Researcher: The target is a thioredoxin domain-containing protein from a candidate division NC10 bacterium, possibly just one domain of it: MARLGVYTRATLIGLLLLAGAGAAGAADAPRAIIDPGRTRGPANAPVTILEWSDFQCPFCREAQPVLGRLLAEFPGKVRLVFKDFPLRSHEMAVPAALAARCAGAQGRFWEYHDMLFLAQPAFERDALTAYARRLGLDTARFDDCLDRAVPRDDVAADQREGREAGVRATPTFFVNGRKIEGVVPIEEFRDAIRSALREAGAAPAR

The starting design is a 70-residue minibinder: MEKVLNRKELKELMLEEFQAMPSGETADKLIKFMEKKKMTRKEAIKFLKYFFKHVSDDFDFDNFEFDFDD

Structure prediction before any mutation:
């Protein structure tokens, strides 16, 4: 506490260097792993919206019509990538995430995803199988995928990617690296998309 | 004597204890309900656990009654 003379000089130099190093080290937008099976919109869209989401989160459900509107308003310009971020306090979030990916293994990720949010929070095992049956999935194959928890490591990888990108809560979005926390007013999403389009050089002709 | 949480403290609780982003229409209604009920931290935690586990699209904040004494 009392070494102010010597510590202050070394600390000031160290703090300036650390502050400079910190500023130089704060930098790159998170690199995203893009799974085509959990992407809607054009694969080569100039704007990517990453959504870290939890199927048991009612705020994530609230986001779905907003995201649907944004995709419709920017045709050909935006892709949406779904990333799992199951919260520990949501007992059924991991089962729901596994079920959606098991449906994805049969080409029906987005249909199952939509059904989960519509049926939230009904995610008991019999319900998850009934949703698969309603979509015409091979339910024996679906149930085997769930029983073995085949996509468990992929769900965990999404969650780890989210933590490394600074995701602390759901829903969290990145619009070409611009972070948006929560279901903010839709105009804020529109502004982020327009800004990203300008940076990508994909802005509409006059 | 337990402190009644204000709006800022309710938002912090949702974020820190539940990792639920406290923005949006549903979050605003939830915070207003807990504010109106003058919930303490313990009461808000109990209610939020119930809400995230049980609440569906049809939740009626205006007519909902919650029993904290279980």
């Amino acid at each position: 506490m009392a070494r102010l003379g010597v510590y202050t000089r070394a600390t000031l130099i160290g703090l300036l260097l650390l502050a400079g190093a910190g500023a130089a080290g704060a930098a790159d937008a998170p690199r995203a792993i893009i799974d085509p099976g959990r992407t809607r919109g054009p694969a080569n869209a100039p704007v990517t919206i990453l959504e870290w989401s939890d199927f048991q989160c009612p705020f994530c459900r609230e986001a779905q019509p907003v995201l649907g509107r944004l995709l419709a308003e920017f045709p050909g310009k935006v892709r949406l990538v779904f990333k799992d971020f199951p919260l520990r306090s949501h007992e059924m979030a991991v089962p729901a995430a596994l079920a959606a990916r098991c449906a994805g293994a049969q080409g029906r990720f987005w249909e199952y995803h939509d059904m989960l949010f519509l049926a939230q929070p009904a995610f008991e095992r019999d319900a998850l199988t009934a949703y698969a049956r309603r979509l015409g999935l091979d339910t024996a194959r679906f149930d085997d995928c769930l029983d073995r928890a085949v996509p468990r490591d992929d769900v965990a990888a999404d969650q780890r990617e989210g933590r490394e990108a600074g995701v602390r809560a759901t829903p969290t979005f990145f619009v070409n690296g611009r972070k948006i926390e929560g279901v903010v007013p839709i105009e804020e999403f529109r502004d982020a998309i327009r800004s990203a389009l300008r940076e990508a050089g994909a802005a509409p002709a006059r | 004597m337990e402190k009644v949480l204000n709006r800022k403290e309710l938002k912090e609780l949702m974020l820190e204890e539940f990792q639920a982003m406290p923005s949006g229409e549903t979050a605003d209604k939830l915070i207003k309900f807990m504010e109106k009920k003058k919930m303490t931290r313990k009461e808000a935690i109990k209610f939020l656990k119930y809400f995230f586990k049980h609440v569906s699209d049809d939740f009626d904040f205006d007519n909902f009654e919650f029993d904290f004494d279980d």

How does it sit?

Modeller: Every structure and outcome here is a model's prediction, untested by experiment. The binder's loop after helix 1 runs along a target loop, with binder Q19 and M21 hydrogen-bonding to target T170, backbone to backbone. Binder M14, A20, T26, A27, L30 and F52 gather around the target's F59, while F51 and F52 cover its P58. Binder D57 forms a salt bridge with target R61.

Researcher: Each round is compared with the best design so far, the reference. Can a variant with G24M and H54Y out-bind the starting design?

Modeller: No, it is predicted to fall far short. Binder G24, in the loop, only grazes target E62 and V183, and H54, in helix 3, grazes P121. The variant has no reliable placement. Methionine may crowd a spot that suits glycine, but the two swaps can't be separated.

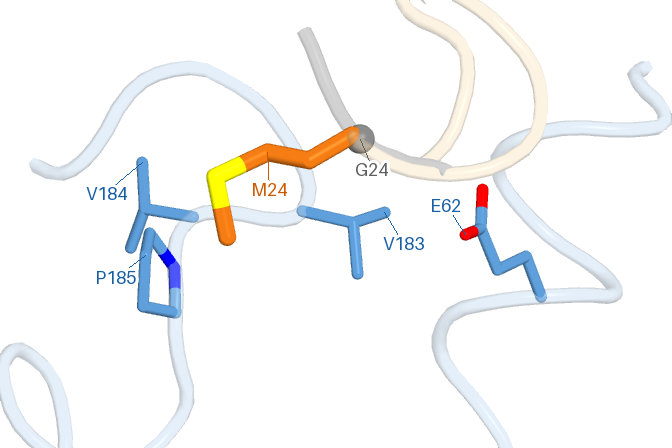
G24M laid onto the earlier pose near E62 and V183, with the old residue gray, the new one orange and target residues blue. Only one of the repeated predictions is pictured each time, with dashes for its possible hydrogen bonds; only those that persist from model to model count as bonds in the text.

Researcher: Rank S23E against the reference: which binds more strongly?

Modeller: The reference, by a wide predicted margin. The binder's loop residue S23 hydrogen-bonds to the backbone of target E181, and with glutamate no dependable pose emerges. A longer, negative side chain may fit poorly between the target's acidic E62 and E181.

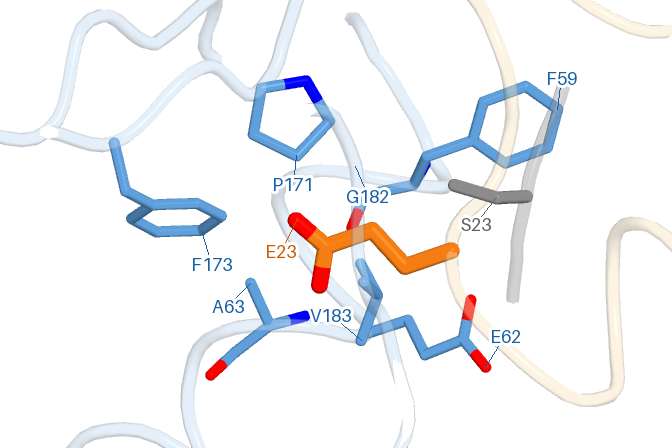
S23E laid onto the earlier pose, near target E62, G182 and V183.

Researcher: Judge the variant with L15D, S23K and D57E: does binding drop?

Modeller: Yes, predicted binding drops. In the reference, binder L15 in helix 1 brushes target R168 and A169, S23 bonds to E181, and D57 pairs with R61. The variant's placement is uncertain, so its contacts can't be read. Lysine may also be too long for position 23, though any of these swaps could be responsible.

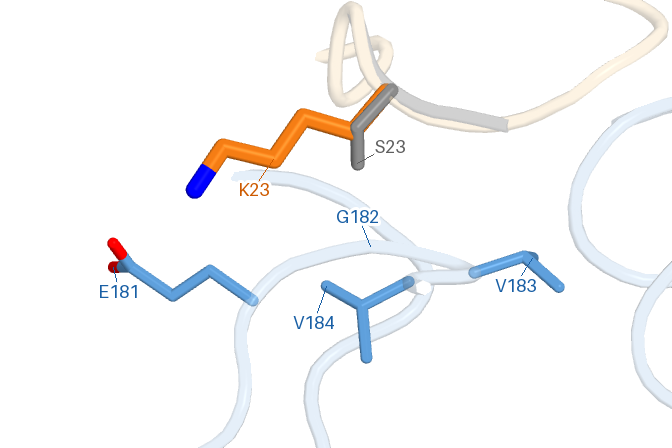
S23K beside target E181, G182 and V183.

Researcher: Which direction does affinity move with T26A?

Modeller: Sharply downward, in the prediction. Binder T26, early in helix 2, rests on target F59 and hydrogen-bonds to E62 through both backbone and side chain. Alanine lacks the hydroxyl and offers less packing surface, which probably explains why the variant finds no convincing pose.

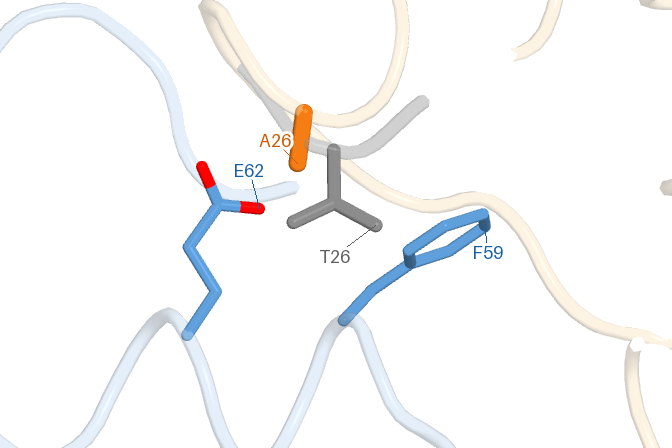
T26A laid onto the earlier pose, with target F59 and E62.

Researcher: Tell me whether A20V tends to improve or spoil binding.

Modeller: It is predicted to improve it greatly, and becomes the reference. Both alanine and valine at this binder loop position lie against target F59, but the branched valine plausibly fills the space better. Around it, binder P22 reaches F59 as M14 and L30 let go, F52 meets target H90, and S23 shifts its hydrogen bond from the backbone of target E181 to that of V183.

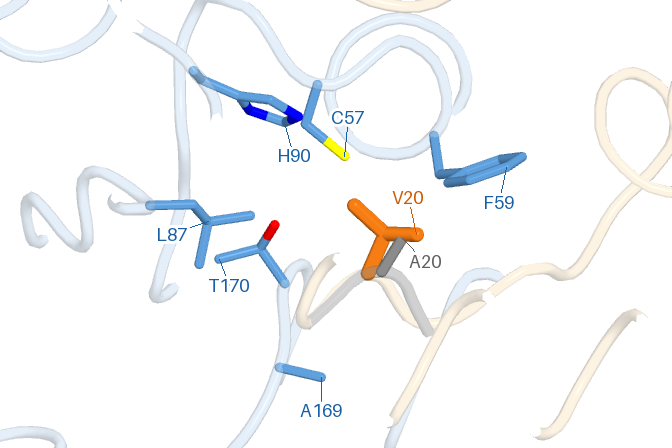
A20V among target C57, F59, L87 and T170.

Researcher: Would M21F, S23G and L48Y together compromise the binder's hold?

Modeller: Unlikely; the modelled hold tightens, and all three carry forward. Binder F21 keeps methionine's contacts with target A169, T170, E181 and G182 and adds R168. G23 gives up serine's bond to V183. In helix 3, Y48 reaches target F59, where leucine had no lasting contact, although binder F52 leaves that ring. Added aromatic packing may help, but no single swap can take the credit.

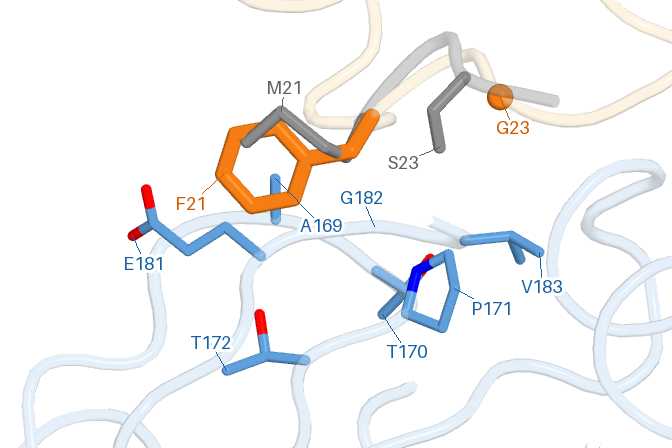
M21F and S23G along target A169, T170 and E181 to V183.

Researcher: Can L15Y with V55G out-bind that reference?

Modeller: No, the prediction is a tie, so neither is kept. Binder Y15 settles against target R168 and A169, which leucine only skimmed, while binder F21 loses R168, so the gain may just be an exchange. Binder position 55, in the loop after helix 3, stays marginal near target Q120 and P121.

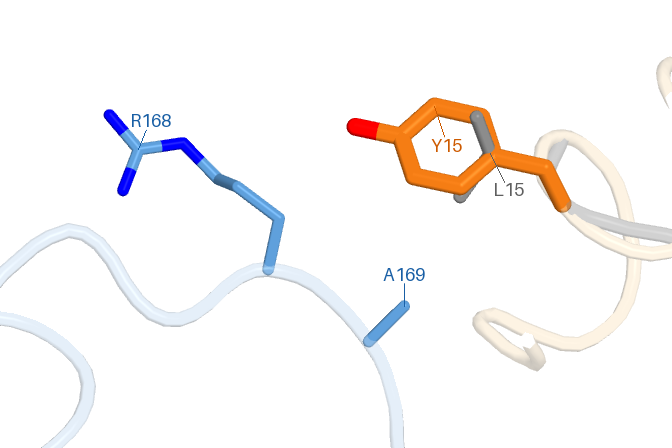
L15Y beside target R168 and A169.

Researcher: Rank F21Y plus L30F against the reference.

Modeller: The variant appears stronger in the model and takes over as the reference. Binder Y21 gives up target R168 but keeps the other contacts and adds a hydrogen bond to E181, a natural partner for a hydroxyl. In helix 2, F30 presses on target F59, which leucine hardly reached. Binder F51 also joins F59 as M14 leaves. Either swap, or both, could drive the gain.

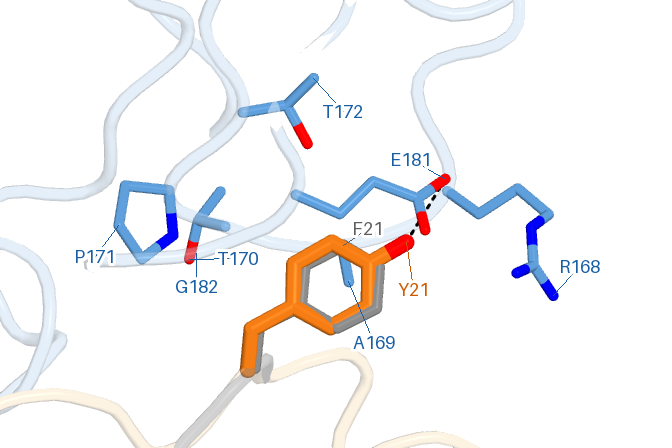
F21Y with target A169, T170, E181 and G182.

Researcher: Judge G23E: does binding drop?

Modeller: Yes, computed binding drops. Binder G23 makes only glancing contacts. Glutamate leans on target G182, but binder F18, V20 and P22 lose target S89, C57 and F59, respectively. Despite new contacts from binder M14 and Q19, the loop seems to sit better with a small residue here.

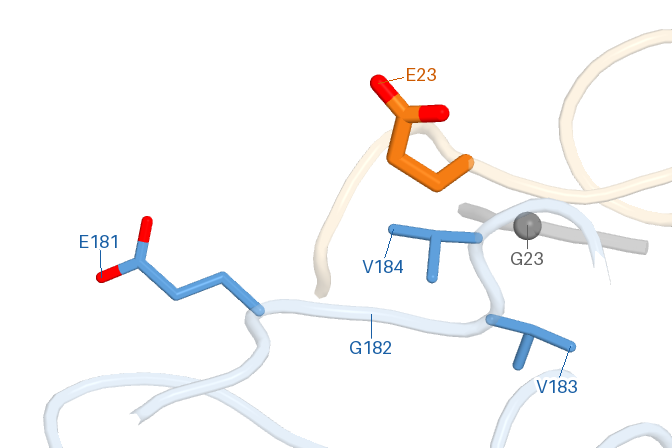
G23E near target E181, G182 and V183.

Researcher: Which way does affinity move with L15Y alone?

Modeller: Nowhere; predicted affinity stays put, and leucine remains. The binder's tyrosine again lies on target R168 and A169, while binder T26 stops packing against target E62. Extra contact at this edge apparently buys little.

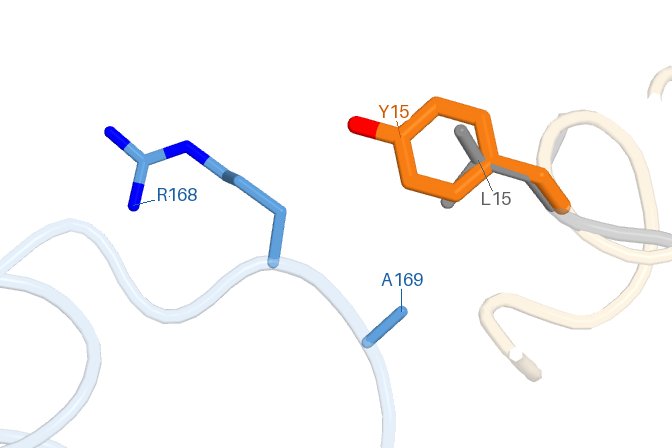
L15Y with target R168 and A169.

Researcher: Does Y21A tend to improve or spoil binding?

Modeller: It spoils predicted binding badly. Binder A21 retains the backbone bond to target T170 and still touches E181, but loses the packing on A169 and G182 and the hydrogen bond to E181. Binder F18, Q19 and P22 shed contacts too, though others form. The backbone bond evidently needs a large side chain to support it.

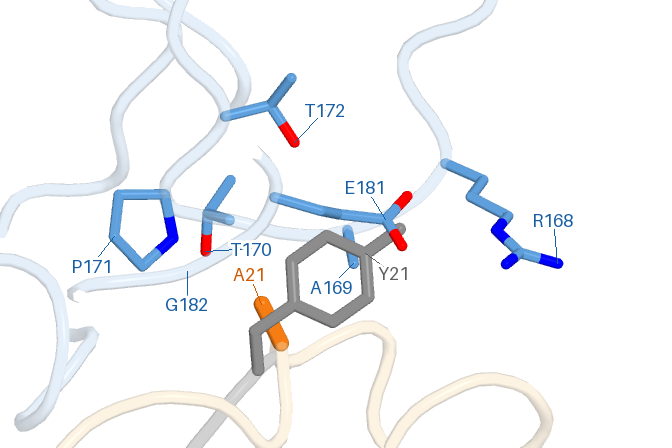
Y21A facing target A169, T170, E181 and G182.

Researcher: Would F52N, V55A and S56P compromise the hold?

Modeller: Yes, the model expects a weaker hold. Binder F52, in helix 3, spans target Q56, P58 and H90; asparagine hydrogen-bonds to Q56 but abandons the other two. Binder A55 loses valine's contact with P58, and position 56 stays peripheral. Binder Y48 and F51 also come off target F59. Lost nonpolar cover is a plausible cause, though no swap is isolated.

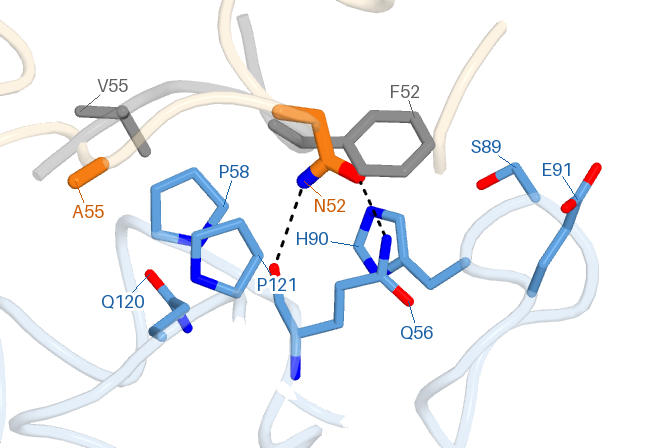
F52N and V55A around target Q56, P58, H90 and P121.

Researcher: Can the Y48F variant out-bind the reference?

Modeller: No, it falls far short in the prediction. Binder Y48 lies on target F59 and hydrogen-bonds to H90, whereas phenylalanine keeps no stable contact. Binder P22 and F51 slip off F59 as well. Only the hydroxyl is removed, which suggests that its bond holds the ring in place.

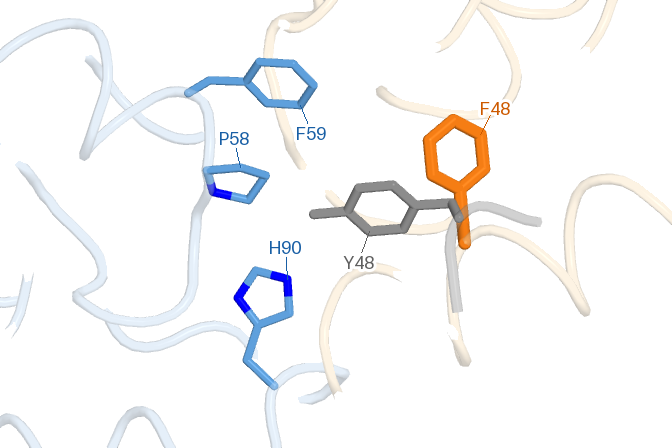
Y48F near target P58, F59 and H90.

Researcher: Rank Q19N against the reference: which binds more strongly?

Modeller: Neither; they look equivalent in the model, so glutamine stays. The shorter amide in the binder's loop preserves the packing on target A169 and the backbone bond to T170. It adds a hydrogen bond to the backbone of R168, with no evident benefit.

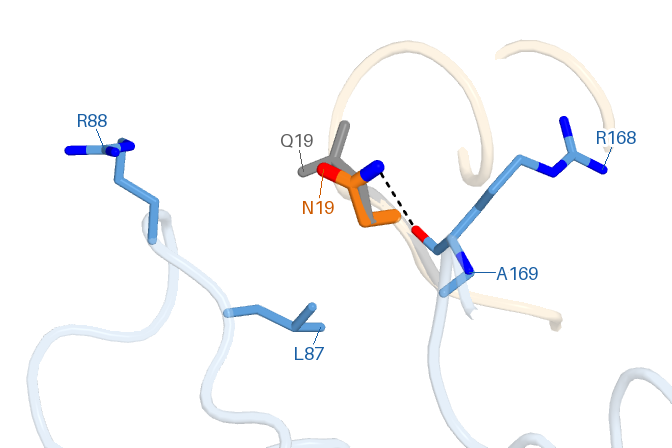
Q19N among target L87, R88, R168 and A169.

Researcher: Judge Y21A with F52Y: does binding drop?

Modeller: Yes, it is predicted to drop. Binder A21 again loses target A169, G182 and the hydrogen bond to E181. Binder Y52 keeps phenylalanine's packing and adds hydrogen bonds to target E91 and the backbone of S89. The setback is milder than with Y21A alone, hinting that F52Y compensates in part, but it is never tried by itself.

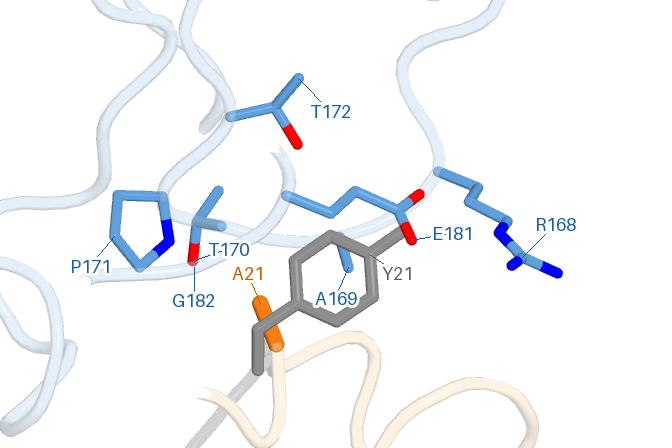
Y21A beside target A169, T170, E181 and G182.

Researcher: Which design comes out best overall?

Modeller: The one from the F21Y and L30F round. Relative to the start it carries A20V, M21Y, S23G, L30F and L48Y, with a confidently modelled interface and far stronger predicted binding.

Its sequence is: MEKVLNRKELKELMLEEFQVYPGGETADKFIKFMEKKKMTRKEAIKFYKYFFKHVSDDFDFDNFEFDFDD

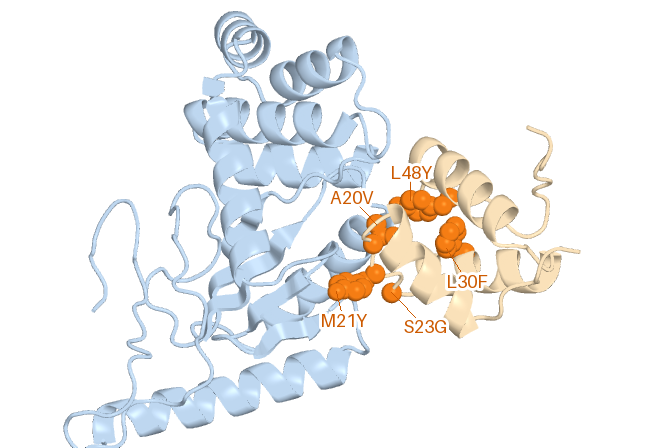
The final complex, with the target pale blue, the binder pale orange and the side chains that differ from the start as orange spheres.

Researcher: What does this target want from a binder?

Modeller: The predictions favor nonpolar cover over target P58 and F59. At binder position 20, that means valine over alanine. The best design also has phenylalanines at 30, 51 and 52, though their separate contributions are unresolved.

They also favor side chains that both pack and hydrogen-bond: binder T26 with target E62, Y48 with F59 and H90, and Y21 along A169, E181 and G182. The backbones of binder residues 19 and 21 pair with target T170.

Binder position 15 tolerates leucine or tyrosine, and 19 either amide. The predictions argue against alanine at 21 or 26, removing the hydroxyl from Y48, and glutamate at 23. Less certainly, they favor keeping both 23 and 24 small.